The binder covers a patch of helices, short strands and loops on Excinuclease ABC subunit B from Paracoccaceae, where charged side chains lie among hydrophobic ones.

Target sequence: MLPLAFLVACATPQERCIAVASKDLRVVRALISETEGNLERGYAIRQDTVPNFTMSFCNQNGALTTCLNQTTTTVDKPVVIDFAAERKNLKELRTKERELGQRATVAAQQCQADYP

The starting binder is an antibody Fv: VH: EVQLVESGPALVKPTQTLTLTCSFSGFSATDPVFKMSWIRQPPGKALEWLALINSVNGQDYITYSSSLKTRLTISKDTSKSQVVLTMTNMDPVDTATYYCARLAADVKVKATYFDLWGRGTLVTVSS VL: QPVLTQPPSASGTPGQRVTISCSGSSSNIGGGSVSWYQQVPGTAPKLLIYGNSNRASGVPDRFSGSKSATSASLAISGLQSEDEADYYCAARDFSEDNSDVFGGGTKLTVL

Predicted complex (target, then binder):
């Protein structure tokens, strides 16, 4: 009898509670990281998708042949930024991060109490 | 081959205006990102950043050292592959080696750095 | 008055490990990356480290960099006489427009 002791990696009730409680903090931290990167580089990045064509082997009616495959790839394009607006936004995001950090800590403690 | 070469007068009298030219080759001022700075170094002293011209998709953003802002003008001449720095009202304390340097950015590393330097040109301001 | 603070000098003997510190603020190192430059007397600076810890092409792996909070460090292991030079850290400063700042420089002597 093979034991299937590999539990499905589902989030526990405690883990789900903590994830919900910290969602806004994670979003704000991602925006901080993006804004810092823009200021460091001196430009923002837009990702465009473009078609990419490759040749591969494929089976057609039992015969090996070559086929043209269309995939997509992303390319990074520089975008002009307003430096004053970006700095102001970063300052506001850092203030929000501090507020959300305090709330997330309290809520995570409650999750641990509610779902031991 | 990628190169930067500074040129300008070796001697300037107090109150005169200094004009320095950075001639570059191996890349273009019309590239989607083009960044060039001027940096100086008084004899025996530290590096001091002066100015940046930052061009993104043909739009220029120029910044200057706050302490020298009123005396500095940076510009580029795309057709001549040159960046020009003008510094007014020169004083003996402005005696320094002046460098132009290319500023590069790396998306993956989230870094900006001076990847290429000219050899520098010494400017002496003598009263 | 450099915005970034470095010790004015450092020294070591061949084979030793030497570190050079660079102290900044949340408006420069804390929110961005640090680069390091080597300047042999009489020559232009040369890029050594970028993005806090990445070596420029041709730089020996005995040079390493790190960043913690608002400070950065350059380490040179296996010190050699040819490492005798001035070392500068640099960062972007976000407290004013898109400006760059240098440390005051550290003169490294190999004894």
């Amino acid at each position: 009898m093979l034991p299937l002791a590999f539990l499905v990696a589902c989030a526990t009730p405690q883990e789900r509670c903590i994830a919900v409680a910290s969602k806004d903090l994670r979003v704000v931290r991602a925006l901080i990281s993006e804004t810092e990167g823009n200021l460091e580089r001196g430009y923002a990045i837009r990702q465009d998708t473009v078609p990419n064509f490759t040749m591969s082997f494929c089976n057609q009616n039992g015969a090996l042949t070559t086929c043209l495959n269309q995939t997509t790839t992303t390319v990074d394009k520089p975008v002009v930024i307003d430096f004053a607006a970006e700095r102001k936004n970063l300052k506001e995001l850092r203030t929000k991060e501090r507020e959300l950090g305090q709330r997330a800590t309290v809520a995570a403690q409650q999750c641990q109490a509610d779902y031991p | 081959e990628v190169q930067l070469v500074e040129s300008g007068p070796a001697l300037v009298k107090p109150t005169q205006t200094l004009t320095l030219t950075c001639s570059f080759s191996g890349f273009s001022a019309t590239d989607p990102v083009f960044k060039m700075s001027w940096i100086r170094q008084p004899p025996g002293k530290a590096l001091e950043w002066l100015a940046l011209i930052n061009s993104v998709n043909g739009q220029d953003y120029i910044t200057y050292s706050s302490s020298l802002k009123t005396r500095l003008t940076i510009s580029k001449d795309t057709s001549k592959s040159q960046v020009v720095l003008t510094m007014t009202n020169m004083d003996p304390v402005d005696t320094a080696t002046y460098y132009c340097a290319r500023l590069a950015a790396d998306v993956k590393v989230k870094a900006t750095y001076f990847d290429l330097w000219g050899r520098g040109t010494l400017v002496t301001v003598s009263s | 008055q450099p915005v970034l603070t470095q010790p004015p000098s450092a020294s070591g003997t061949p084979g030793q490990r030497v570190t050079i510190s660079c102290s900044g603020s949340s408006s420069n190192i804390g929110g961005g990356s640090v680069s390091w430059y080597q300047q042999v007397p009489g020559t232009a600076p040369k890029l050594l480290i970028y993005g806090n810890s990445n070596r420029a092409s041709g730089v020996p792996d005995r040079f390493s960099g790190s960043k913690s909070a608002t400070s950065a460090s350059l380490a040179i292991s296996g010190l050699q006489s040819e490492d005798e030079a001035d070392y500068y850290c640099a960062a972007r400063d976000f407290s004013e427009d898109n400006s760059d700042v240098f440390g005051g420089g550290t003169k490294l002597t190999v004894l």

All structures and binding effects here come from computation, not measurement. Numbering runs sequentially along each chain rather than by an antibody scheme. Binder residues are marked VH or VL, and all others belong to the target.

VL S26, in CDR-L1, only grazes target R94. Is the VL S26R mutant going to bind worse? No, it is predicted to bind about equally, so the starting design remains the running best. The arginine lies near the like charges of R94 and R98, at no evident cost.

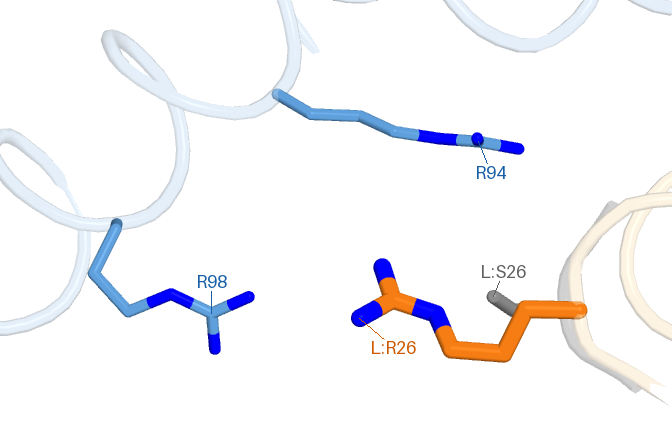
VL S26R near target R94 and R98, with the old side chain gray, the new one orange and target residues blue. Each close-up shows one of several predicted models, with close polar atoms joined by dashes; the description keeps to bonds found in a majority of the models.

VL N98, in CDR-L3, rests against target F83. Is VL N98L an upgrade? Yes, a predicted upgrade, and it becomes the running best. Leucine keeps that contact, and the VL S26 backbone gains a hydrogen bond to R94. A nonpolar side chain probably suits the phenyl ring better than an amide does.

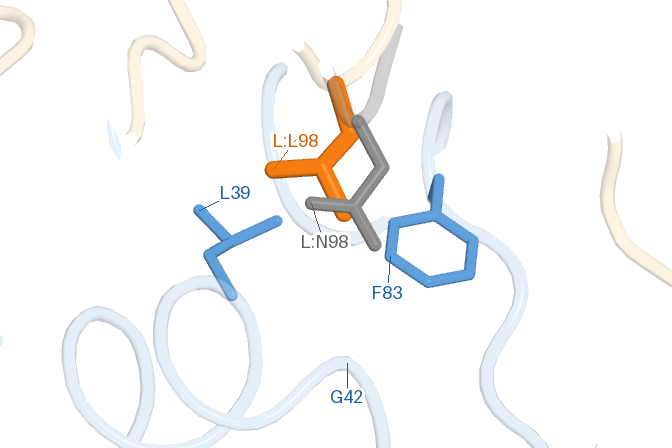
VL N98L with target L39, G42 and F83.

VL S27, in CDR-L1, makes no lasting contact with the target. Does VL S27T improve binding? No, predicted binding stays about the same, and the edit is dropped. Threonine finds no partner either, and the bond from VL S26 to R94 is lost.

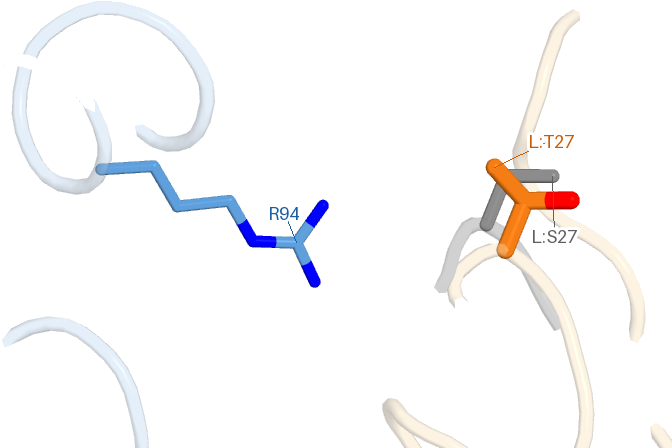
VL S27T with target R94.

VL S33, in CDR-L1, hydrogen-bonds to target E40. Is VL S33Q positive, negative or null for affinity? Null, by prediction, so the running best stands. Glutamine lies against E40 and bonds to it through the backbone, while VH P32 gains contact with P78. Losing the VL S26 bond and the salt bridge from VL D97 to R87 may offset these gains.

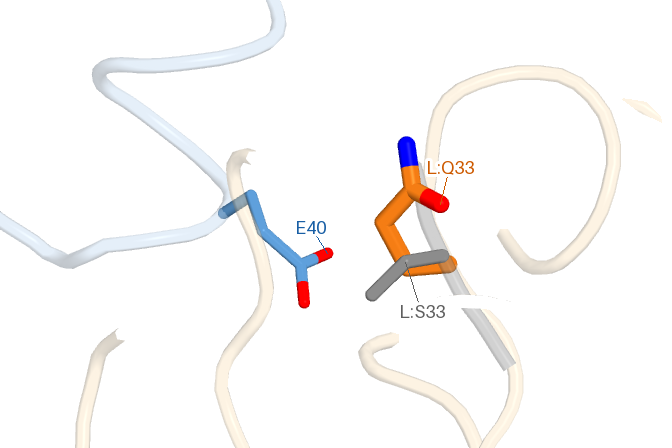
VL S33Q with target E40.

The VL S26 backbone bonds to R94, VL S33 bonds to E40, and VL F94 in CDR-L3 leans on L39. What does VL S26D + VL S33H + VL F94Q do to binding? Nothing notable: computed binding holds steady, and none of the edits is kept. Histidine hydrogen-bonds to E40, and glutamine to R87 and the L39 backbone. Aspartate has no stable partner, however, while VH T112 loses part of its hold on E40 and VH K35 leaves Y43. Gains and losses may cancel.

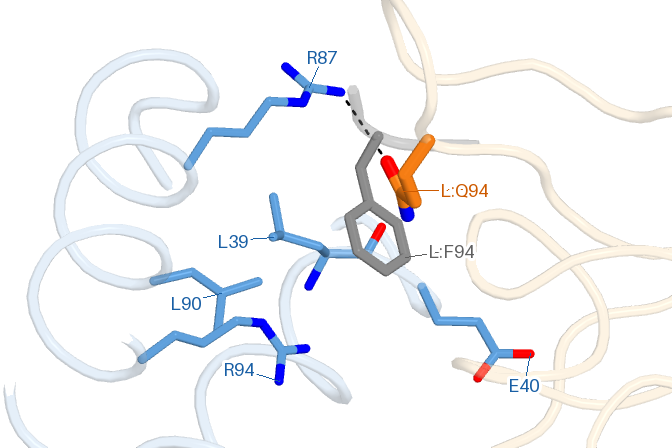
VL F94Q with target L39, E40, R87, L90 and R94.

VH Q59, in CDR-H2, sits against target V80. Is the VH Q59R mutant going to bind worse? No, about equally in the model, and it is set aside. Arginine also touches V80, probably because both side chains offer a stretch of methylene groups.

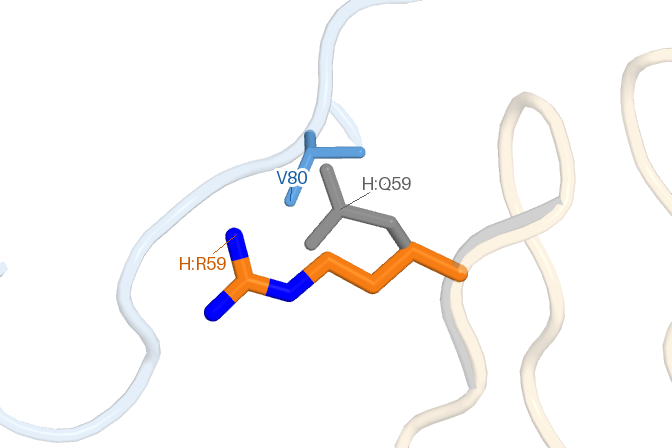
VH Q59R with target V80.

VL L98 contacts target F83 in the running best. Is VL L98R an upgrade? No, a predicted downgrade, so leucine stays. Arginine still reaches F83, but the VL S26 bond to R94 disappears. Together with the asparagine result, this suggests that the site prefers a hydrophobic group to a polar or charged one.

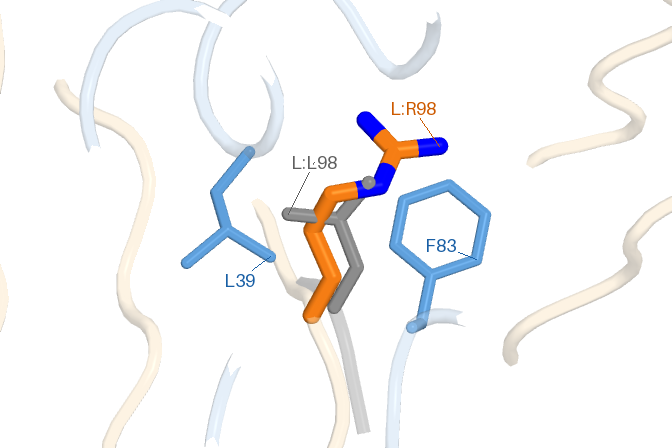
VL L98R with target L39 and F83.

VH T112, in CDR-H3, presses against target E40, with one hydrogen bond through its own backbone and another to that of E40. Does VH T112S improve binding? Yes, predicted binding goes up, and the edit joins the running best. Serine keeps the packing and the first bond but loses the second, and VH K35 leaves Y43. These contacts do not explain the gain, though shedding a methyl group may ease crowding.

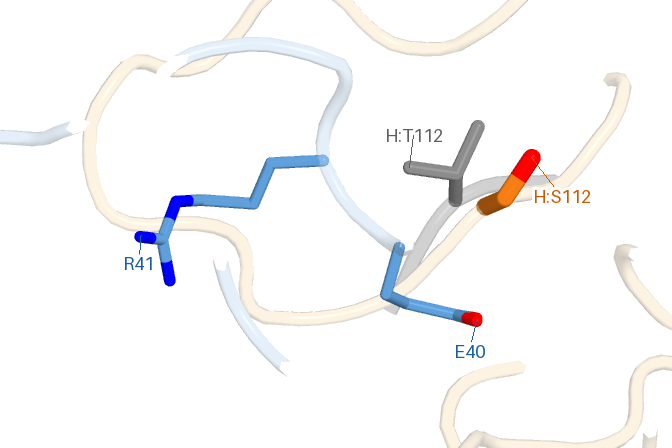
VH T112S with target E40 and R41.

In CDR-L1, VL G30 has no stable contact and VL G32 just brushes E40. In CDR-L3, VL R92 lies against E40 and bonds to its backbone. Is VL G30E + VL G32F + VL R92V positive, negative or null for affinity? Positive, by prediction, and all three edits are carried forward. Glutamate forms a salt bridge with R94, phenylalanine covers E36, L39 and E40, and valine still touches E40. VH K35 and VH S112 gain bonds to the E40 backbone, VL F94 trades its L39 contact for a backbone bond to R87, and VH V56 leaves V79. Charge pairing and added packing could both help, but this mutant cannot separate their effects.

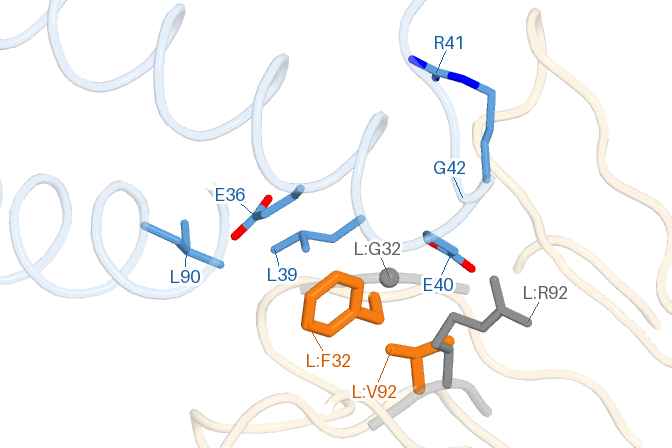
VL G32F + VL R92V with target E36, L39, E40, R41, G42 and L90.

VH N54, in CDR-H2, hydrogen-bonds to the backbone of target G42. What does VH N54E do to binding? It greatly weakens predicted binding and is rejected. Glutamate only skims R41, G42 and F83, and VH K35 loses its bond to E40. The likely problem is that a longer, charged side chain cannot donate a hydrogen bond as the amide can.

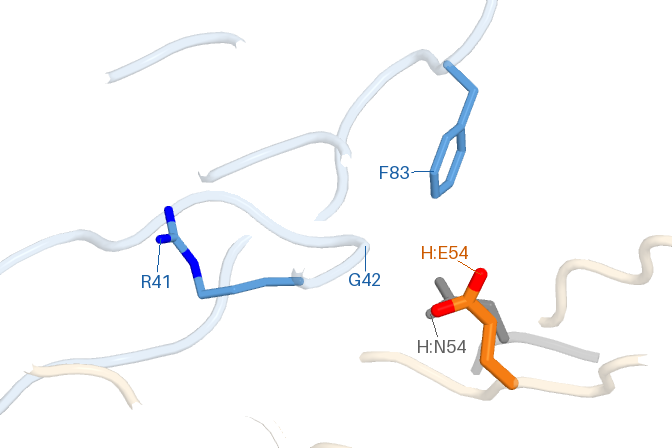
VH N54E with target R41, G42 and F83.

VH K35, in CDR-H1, bonds to the backbones of E40 and R41. Is the VH K35L mutant going to bind worse? No, it is expected to bind about equally, and the running best is unchanged. Leucine loses both bonds and scarcely reaches R41. Perhaps those bonds only just repay the cost of stripping water from lysine.

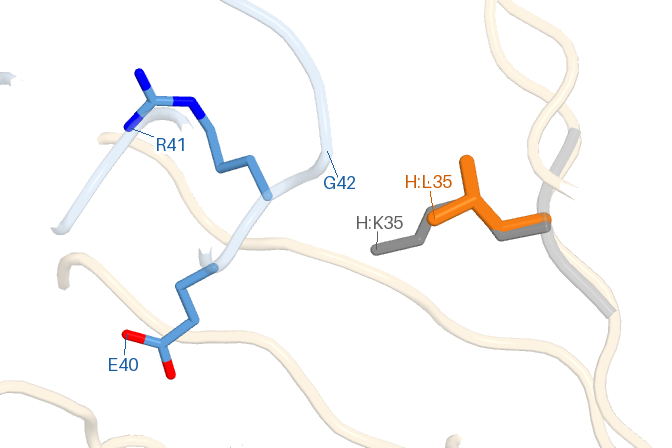
VH K35L with target E40, R41 and G42.

VH Q59 still rests on V80. Is VH Q59I an upgrade? No, more of a sidegrade in the prediction, so glutamine stays. Isoleucine keeps the same contact, which suggests that this position cares little about polarity.

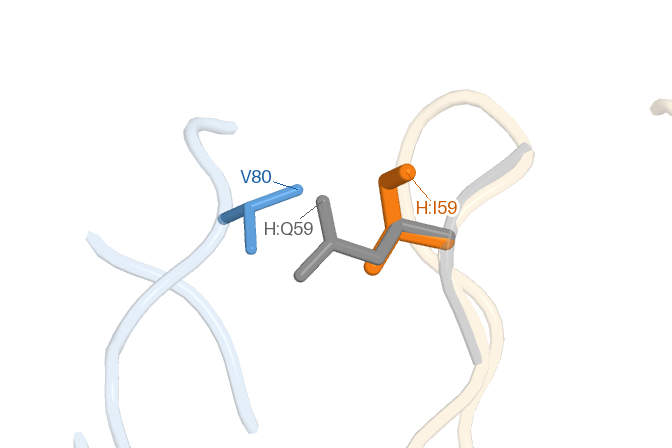
VH Q59I with target V80.

VL F32 spans E36, L39 and E40 on a target helix. Does VL F32N improve binding? No, it is predicted to bind far worse, and phenylalanine stays. Asparagine reaches only E40, and hydrogen bonds vanish from VH K35 to E40, VH K110 to target S33, and VL S26 to R94. The broad ring probably both covers the helix and steadies the wider interface.

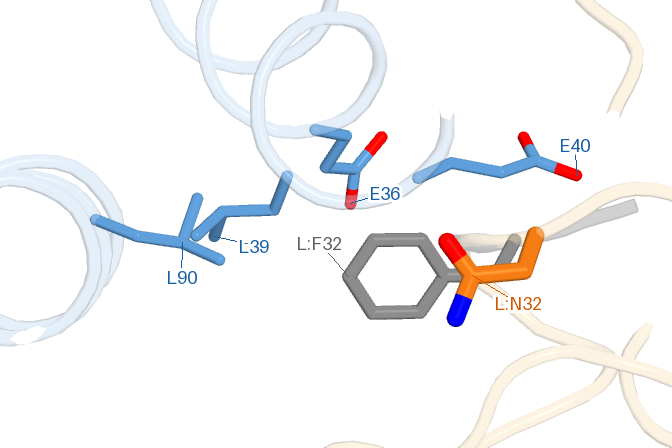
VL F32N with target E36, L39, E40 and L90.

VH S112 nestles against E40 and hydrogen-bonds with it. Is VH S112L positive, negative or null for affinity? Strongly negative, by prediction, so serine stays. The model cannot place this mutant reliably, leaving its contacts unknown. Still, the order of serine, then threonine, then leucine fits a site with little room.

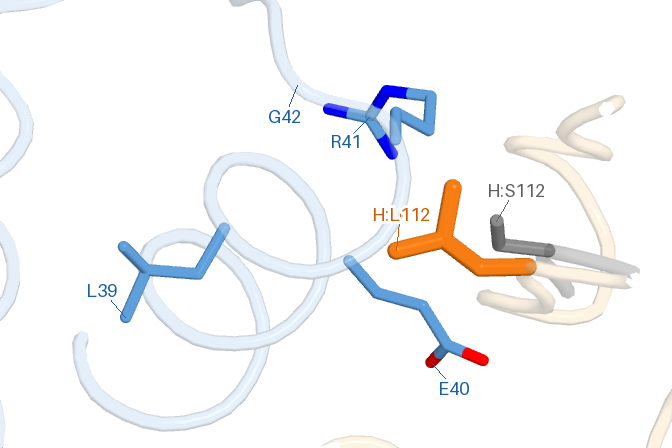
VH S112L laid onto the earlier design's pose, with target L39, E40, R41 and G42.

VH Y61, in CDR-H2, touches F83, and VL F32 covers E36, L39 and E40. VL F94 lies among R87, L90, K91 and R94, with a backbone bond to R87. What does VH Y61L + VL F32L + VL F94Y do to binding? It weakens modelled binding, and none of the edits is kept. VH L61 holds F83, but VL L32 misses L39. VL Y94 shifts to L39, R87 and L90 without the backbone bond. VH V56 gains V79, while the same bonds lost with VL F32N disappear. That echo hints at the missing VL F32 ring, though any of the edits could contribute.

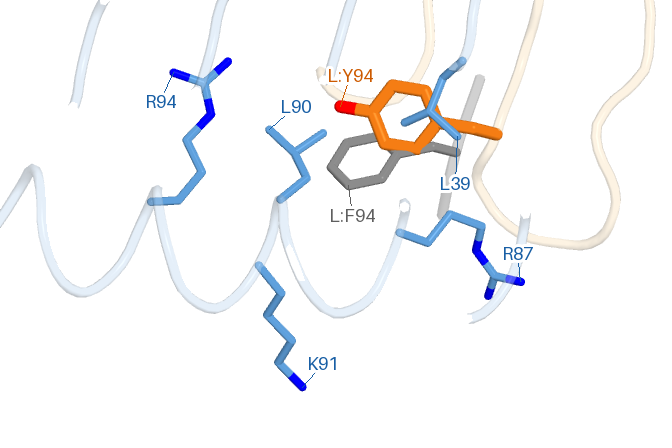
VL F94Y with target L39, R87, L90, K91 and R94.

VH V56, in CDR-H2, fits against Y43, P78 and V80. Is the VH V56W mutant going to bind worse? Yes, far worse by prediction, so valine stays. Tryptophan touches P78, V79 and V80, and VH V107 picks up Y43. However, VH V33 and VH N57 lose P78, and VH Q59 loses V80. The bulky indole probably pushes its neighbors off the target.

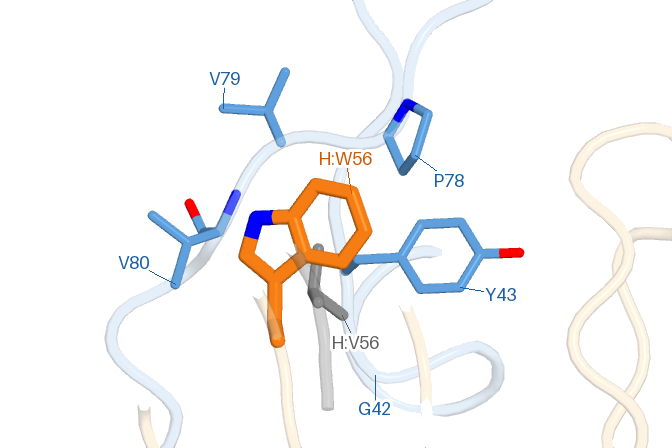
VH V56W with target G42, Y43, P78, V79 and V80.

The best design overall carries VH T112S + VL G30E + VL G32F + VL R92V + VL N98L. It is predicted to bind far better than the start, with moderate confidence in the modelled interface.

Final sequence: VH: EVQLVESGPALVKPTQTLTLTCSFSGFSATDPVFKMSWIRQPPGKALEWLALINSVNGQDYITYSSSLKTRLTISKDTSKSQVVLTMTNMDPVDTATYYCARLAADVKVKASYFDLWGRGTLVTVSS VL: QPVLTQPPSASGTPGQRVTISCSGSSSNIEGFSVSWYQQVPGTAPKLLIYGNSNRASGVPDRFSGSKSATSASLAISGLQSEDEADYYCAAVDFSEDLSDVFGGGTKLTVL

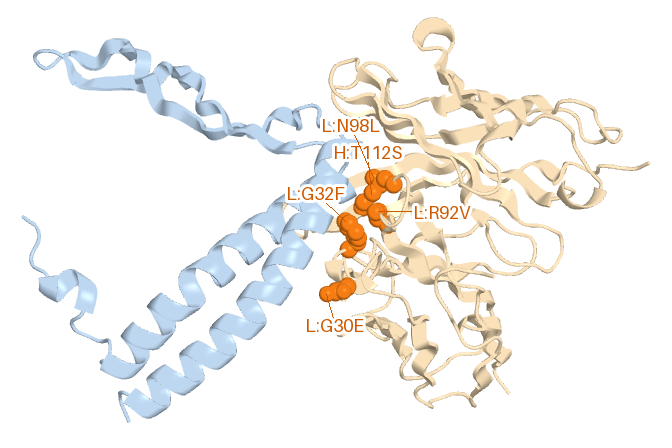
The final complex, with the target pale blue, the binder pale orange and side chains that differ from the start as orange spheres.

Against this target, the predictions favor a close fit around the stretch from E36 to Y43: an aromatic ring at VL 32, a small serine at VH 112, and an asparagine at VH 54 to bond with the G42 backbone. They also favor modestly sized hydrophobic residues, with valine at VH 56 beside P78 and V80, and leucine at VL 98 against L39 and F83. Glutamate at VL 30, paired with R94, and valine at VL 92 have support only as part of a group of edits.

VH 35, VH 59, VL 26, VL 27 and VL 33 tolerate the replacements tried without predicted gain. The changes to avoid for predicted affinity are bulk at VH 56 or VH 112, glutamate at VH 54, a positive charge at VL 98, and a small polar side chain at VL 32.